Side-chain replacements in a minibinder designed against a DUF4242 domain-containing protein

The starting design was an 86-residue minibinder, modelled with its strands and a helix lying against the strands of its target, a DUF4242 domain-containing protein from Mycobacteriaceae. All structures and binding changes described here were predicted by computation, and none was measured.

Target sequence: MLTADAPSSCCLAEWYLPDLTDELIDIYVARLVTASAAMRAEGADVHLMLTVAVPGDEVLYGVFDGCDPETVERTCERAGLTPERLSGKVGTRILHASESP

Starting design: SPKKLYEFEIELPRRNPGKEPRRTAKVRGLAPSSVAEIESVEIKPEGDFVKLILRLWATEDDAKRLRRALENSGVKFSVRELKEEN

Predicted complex (target, then binder):
Amino acid sequence: MLTADAPSSCCLAEWYLPDLTDELIDIYVARLVTASAAMRAEGADVHLMLTVAVPGDEVLYGVFDGCDPETVERTCERAGLTPERLSGKVGTRILHASESP
Amino acid sequence: SPKKLYEFEIELPRRNPGKEPRRTAKVRGLAPSSVAEIESVEIKPEGDFVKLILRLWATEDDAKRLRRALENSGVKFSVRELKEEN
């Protein structure tokens, strides 16, 4: 049964990023790779397996192995890229990358 | 371990399901942090989702890891090893 926390198997992150260019994709992916490696150096079980950019839809997808949703969220936060959605086998958590008053 | 060519078909949710599907959207697949190597990426809009057809060179262990990650993410997908002609 799901708790109030994020699903235990959230492995797909979605970032909705306006005006996604090839240069920005490279920057964002590099940040995610670096953040994942830094998390692993600290003992976390998180691996970025695949990124897919669909610029026409202004979306970046990331597939992580490790499945601890708190760890995936911390990895994304470390990269400065809070995903709009984290999706897993038992549910989806909606996270907003930007909220302004 | 030797690398083999795998084809993953992955259904990704669209940003705005219910809007007109984009038939000409470009896809940029980037290699993961593993040693997998992207052979080709194709995207086909299909209503509320897009179907990503990803061909990559990966060891069997890396392909199993990606399969596990996709299973845990809850996305609908299929995977097969591509050999010679097909």

Binder Leu12, Leu52, Leu54, Leu70 and Val75 covered a hydrophobic surface formed by target Leu12, Leu50, Val52, Tyr61 and Val63. Binder Arg14, Arg28 and Arg68 made salt bridges with target Asp57, Asp26 and Asp65, respectively. Each candidate was made from, and compared with, the current lead, meaning the best design up to that point. All replacements were in the binder.

Candidate 1. The replacement p.Arg68Val removed the helix arginine that paired with target Asp65. For this variant, the predicted strength of binding fell sharply. No reliable pose was obtained. Loss of the salt bridge was one plausible cause, and the poor fit of β-branched valine to a helix was another.

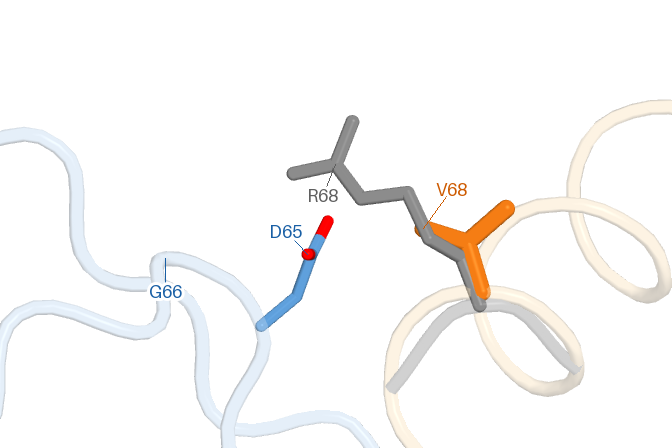
Close-up of p.Arg68Val laid onto the earlier pose, with the old side chain gray, the new one orange, and target Asp65 and Gly66 blue. Only one of the repeated predictions is pictured each time, with dashes for its possible hydrogen bonds; the discussion ignores those that don't recur across predictions.

Candidate 2. Here p.Pro32Met altered a loop residue that grazed target Leu48, and p.Ser73Phe a helix residue resting on target Cys11 and Leu12. Together, the changes decreased the binder's predicted affinity. The complex could not be modelled with confidence. Phenylalanine may have crowded the site, or the loop may have loosened without proline, but the two effects were not separated.

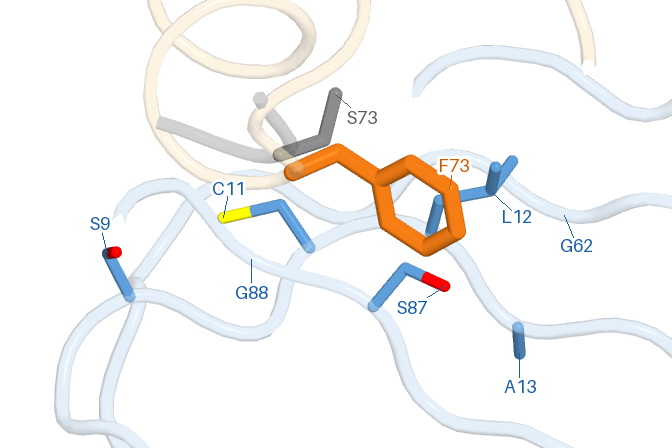
The p.Ser73Phe replacement laid onto the earlier pose, near target Ser9, Cys11, Leu12 and Ser87.

Candidate 3. In the helix, p.Ala69Val enlarged a residue lying against target Met49 and Asp65. Set against the current lead, it was predicted to underperform by a wide margin. Its placement on the target was uncertain. Two extra methyl groups probably did not fit where the helix approached the target closely.

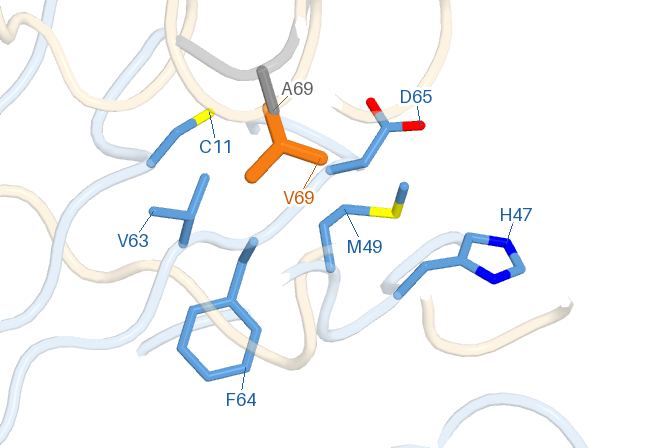
The p.Ala69Val replacement laid onto the earlier pose, near target Met49, Val63 and Asp65.

Candidate 4. The replacement p.Asp62Phe put an aromatic ring at a helix position with no steady target contact. It strengthened predicted binding, and this candidate became the current lead. Binder Phe62 settled on target Met49, while binder Val27 gained contact with target Val52, and binder Leu30 with target Val33 and Leu48. The nonpolar ring likely suited methionine better than a carboxylate had, and may have helped seat the rest of the interface.

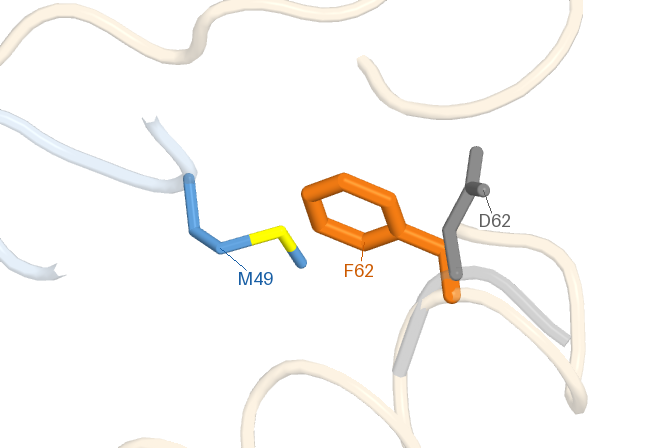
The p.Asp62Phe replacement beside target Met49.

Candidate 5. In a loop, p.Arg14Ser removed the partner of target Asp57. For this variant, the computed strength of binding stayed about the same, and the current lead was kept. Binder Ser14 only brushed target Tyr61. Binder Arg15 also lost its salt bridge to target Glu84, while binder Pro13 gained contact with target Glu14. These loop salt bridges probably contributed little, as is common when water competes for the charges.

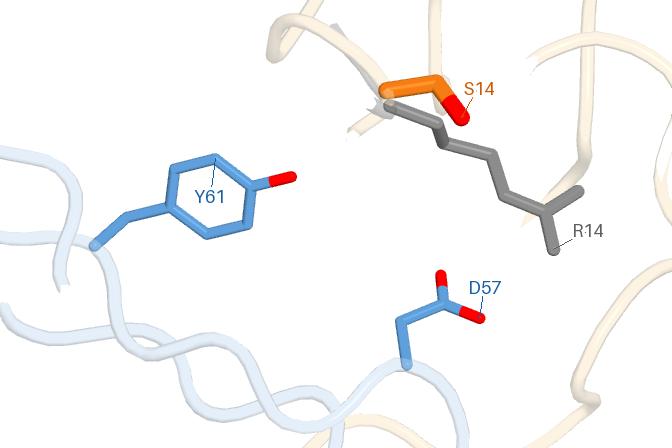
The p.Arg14Ser replacement with target Asp57 and Tyr61.

Candidate 6. The replacement p.Ala25Leu lengthened a loop side chain in light contact with target Ala53 and Val54. This change greatly decreased the binder's predicted affinity. No dependable pose emerged. Leucine may have been too bulky here, holding the adjoining binder strand away from the target strand.

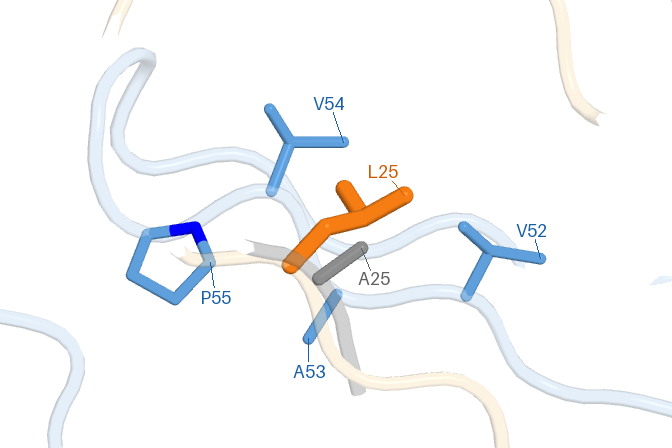
The p.Ala25Leu replacement with target Val52, Ala53, Val54 and Pro55.

Candidate 7. On a binder strand, p.Leu52Phe changed the residue packed against target Val52. The candidate was predicted to fall far short of the current lead. Its contacts could not be assigned reliably. Since both residues are hydrophobic, the size and rigid shape of the ring were the likely difficulty.

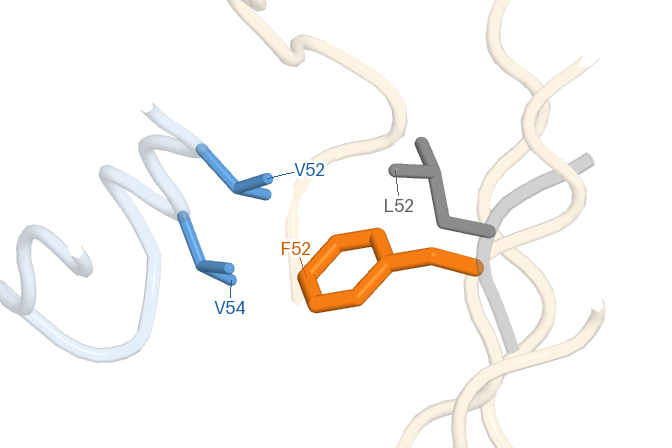
The p.Leu52Phe replacement with target Val52 and Val54.

Candidate 8. The replacement p.Arg22Leu altered a loop residue that lay on target Gly56. It left modelled binding essentially unchanged and was not retained. Binder Leu22 touched target Val54, Gly56 and Asp57, and binder Lys19 paired with target Glu58. These gains may have been offset elsewhere, because binder Leu12 left target Val52 and binder Pro13 lost its backbone hydrogen bond to target Tyr61.

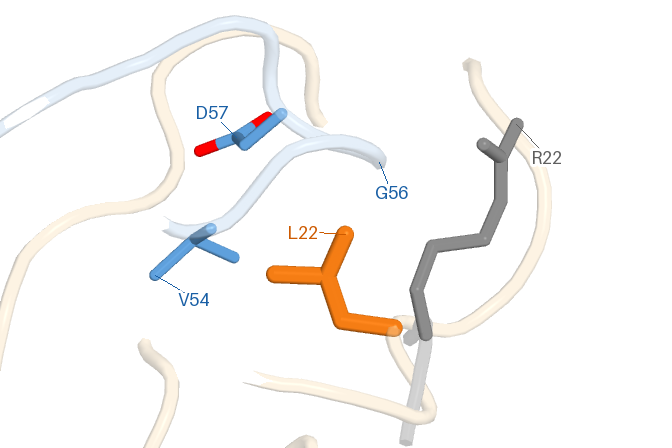
The p.Arg22Leu replacement with target Val54, Gly56 and Asp57.

Candidate 9. In the helix, p.Asn72Asp placed a negative charge on a residue whose backbone was hydrogen-bonded to that of target Lys89. For this variant, the predicted strength of binding declined. That bond disappeared, and binder Asp72 only skimmed target Ser87 and Gly88. The charge may have displaced this part of the helix, and new backbone bonds from binder Leu30 and Ala31 to target Met49 apparently did not compensate.

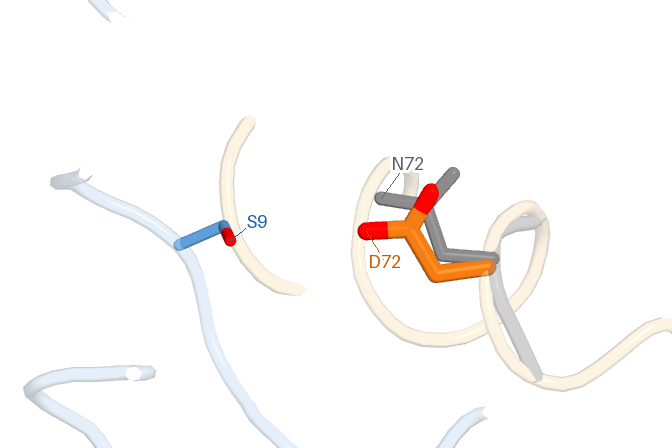
The p.Asn72Asp replacement near target Ser9, with the old binder laid onto the new pose.

Candidate 10. The replacement p.Arg22Ala shortened the loop side chain resting on target Gly56. This change increased the binder's predicted affinity and joined p.Asp62Phe in the current lead. Binder Ala22 still lay on target Gly56, and binder Lys26 gained packing against target Asp22. These small differences did not clearly explain the improvement.

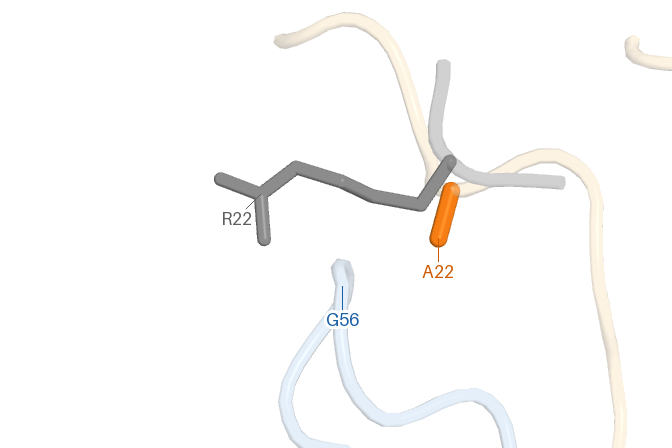
The p.Arg22Ala replacement beside target Gly56.

Candidate 11. Two strand neighbours were changed by p.Arg28Glu and p.Gly29Val. The arginine had paired with target Asp26, touched target Val29 and made a backbone hydrogen bond with target Thr51, while the glycine had grazed target Leu50. The pair was predicted to outperform the current lead, and both replacements were carried forward. Binder Glu28 kept the backbone bond but brought a like charge close to target Asp26, and binder Val29 lightly touched target Met49 and Leu50. Binder Lys26 switched its salt bridge from target Asp22 to Asp26, and binder Leu30 gained a backbone bond to target Met49. Valine favors strands and may have steadied the pairing, although this candidate alone could not assign the credit.

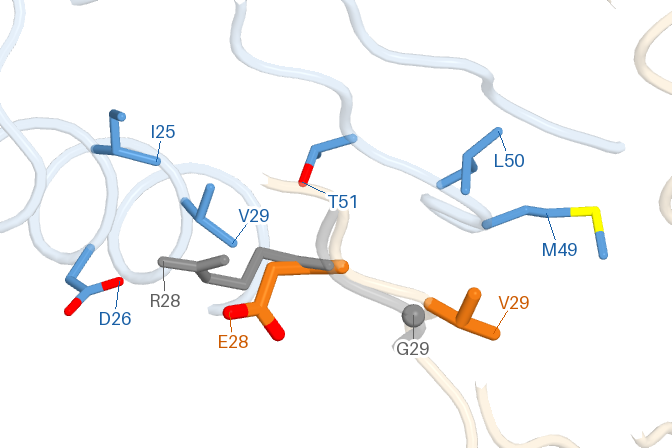
The p.Arg28Glu and p.Gly29Val replacements with target Asp26, Val29, Met49, Leu50 and Thr51.

Candidate 12. The replacement p.Ala22Arg restored arginine where alanine now only brushed target Val54 and Asp57. It left predicted binding about the same, so alanine stayed. Binder Arg22 made no lasting target contact. The earlier advantage of alanine therefore seemed to depend on the surrounding sequence.

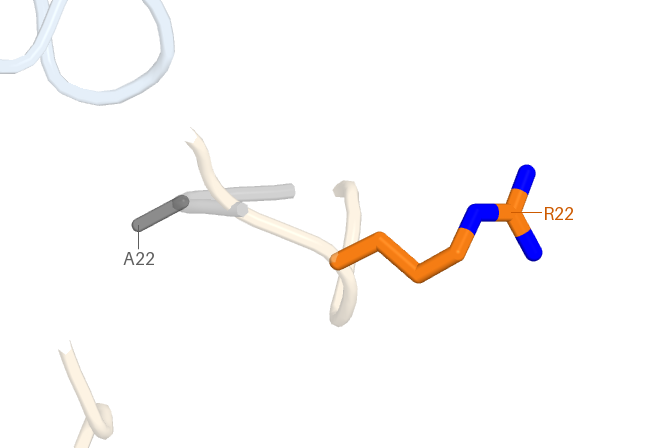
The p.Ala22Arg replacement, with the old binder laid onto the new pose and no target residue near enough to be drawn.

Candidate 13. With p.Glu28Arg, a positive charge returned to the strand position beside target Asp26 and Thr51. For this variant, the predicted strength of binding held steady, and the current lead stood. The salt bridge to target Asp26 re-formed, and the backbone bond to target Thr51 persisted. Charge here appeared to matter little, which pointed to p.Gly29Val as the source of the gain in candidate 11.

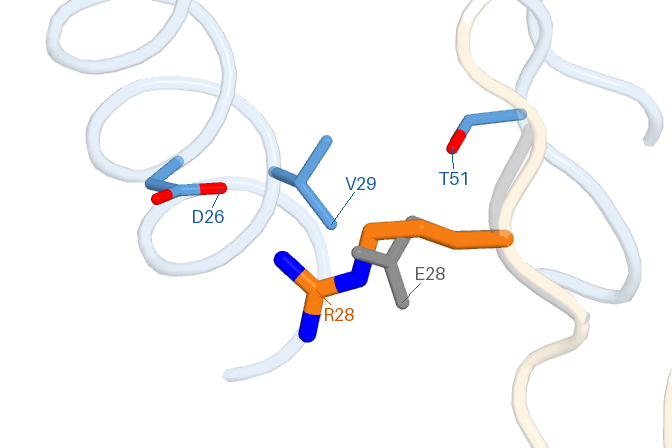
The p.Glu28Arg replacement with target Asp26, Val29 and Thr51.

Candidate 14. Here p.Glu28Arg, beside target Asp26, was combined with p.Val50Tyr at a strand position that scarcely reached target Asp57. The changes did not appreciably alter the binder's computed affinity and were not kept. Binder Arg28 again paired with target Asp26, and binder Tyr50 lay against target Val54 and Asp57, hydrogen-bonding to the latter. Binder Arg14 lost its salt bridge to that aspartate, so one interaction may simply have displaced another.

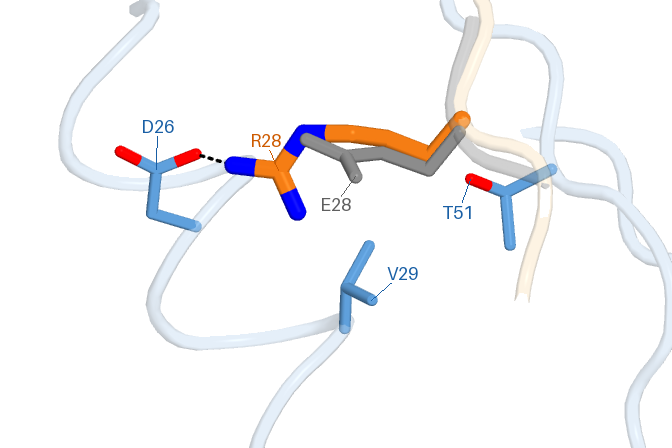
The p.Glu28Arg replacement of this pair, with target Asp26, Val29 and Thr51.

Candidate 15. In the helix, p.Arg65Trp exchanged a residue that lay on target Met49 and paired with target Asp65. The candidate was predicted to roughly match the current lead, which stayed in place. Binder Trp65 covered target Cys10, Met49, Val63 and Asp65 and hydrogen-bonded to the aspartate. However, binder Leu12, Pro13 and Arg14 lost interactions with target Val52, Tyr61 and Asp57, respectively, which may have cancelled the local gain.

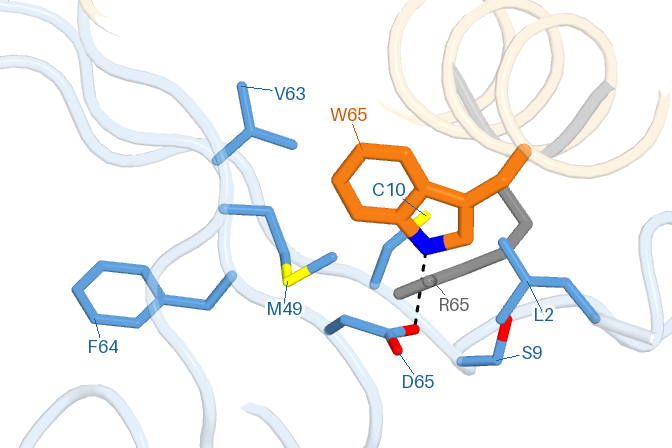
The p.Arg65Trp replacement near target Cys10, Met49, Val63 and Asp65, with the old binder laid onto the new pose.

Candidate 16. The replacement p.Asn72Leu changed the helix residue that touched target Ser9 and Cys11 and shared a backbone bond with target Lys89. It left predicted binding much as before and was not adopted. Binder Leu72 kept the backbone bond and the contact with target Cys11, suggesting that the side-chain amide was dispensable.

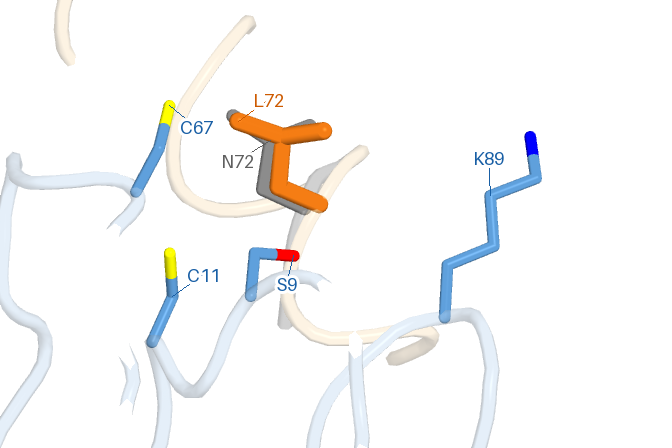
The p.Asn72Leu replacement with target Ser9, Cys11 and Lys89.

Candidate 17. At the same position, beside target Ser9, Cys11 and Lys89, p.Asn72Gln extended the side chain by one methylene. For this variant, the modelled strength of binding remained similar, and asparagine was retained. Binder Gln72 touched target Ser9 and preserved the bond to target Lys89. Both neutral replacements had kept this bond, so the decline with aspartate probably arose from its charge.

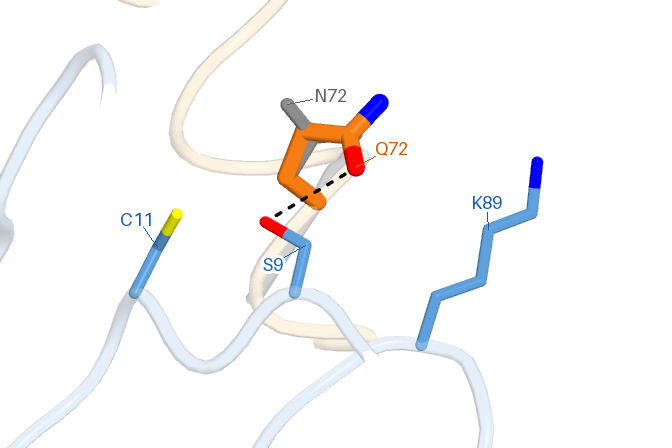
The p.Asn72Gln replacement with target Ser9, Cys11 and Lys89.

Candidate 18. Here p.Pro17Tyr altered a loop residue that grazed target Gly56 and Asp57, and p.Arg65Ile removed the arginine that lay on target Met49 and paired with target Asp65. The changes made little difference to the binder's predicted affinity and were not kept. Binder Tyr17 found no stable contact, while binder Ile65 packed against target Cys10, Met49 and Asp65. Nonpolar packing may have stood in for the salt bridge, although the replacements were not tested separately.

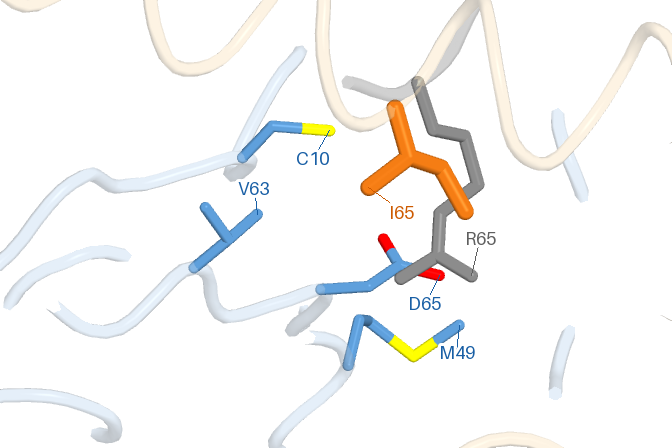
The p.Arg65Ile replacement near target Cys10, Met49, Val63 and Asp65, with the old binder laid onto the new pose.

The best design overall was candidate 11, which carried p.Arg22Ala, p.Arg28Glu, p.Gly29Val and p.Asp62Phe. Its interface was modelled with confidence, and it was predicted to bind far better than the starting design.

Final design: SPKKLYEFEIELPRRNPGKEPARTAKVEVLAPSSVAEIESVEIKPEGDFVKLILRLWATEDFAKRLRRALENSGVKFSVRELKEEN

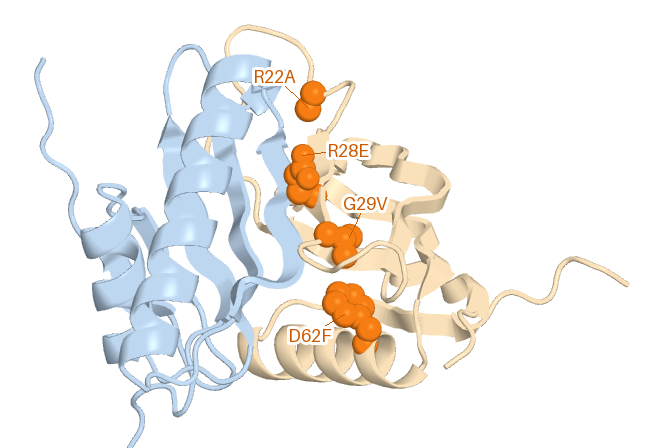
The final complex, with the target pale blue, the binder pale orange and the side chains that differ from the start as orange spheres.

Taken together, the predictions favored a binder that combined backbone pairing with closely fitted hydrophobic packing. Binder residues 26, 28 and 30 hydrogen-bonded to the backbone of target Ala53, Thr51 and Met49. Along this stretch, valine was preferred to glycine at binder position 29, and either charge served at 28. Binder Leu12, Val27, Leu30, Leu52, Leu54, Leu66, Leu70 and Val75 supplied aliphatic cover, and phenylalanine was preferred to aspartate at position 62, over target Met49.

The predictions also favored keeping alanine at binder positions 25 and 69, leucine at 52, arginine at 68, a neutral residue at 72 and, less certainly, serine at 73. Positions 14, 22 and 65 tolerated varied side chains, and extra contacts at 22 and 65 brought no predicted gain. The changes to avoid were added bulk at 25, 52 or 69, valine at 68 and aspartate at 72.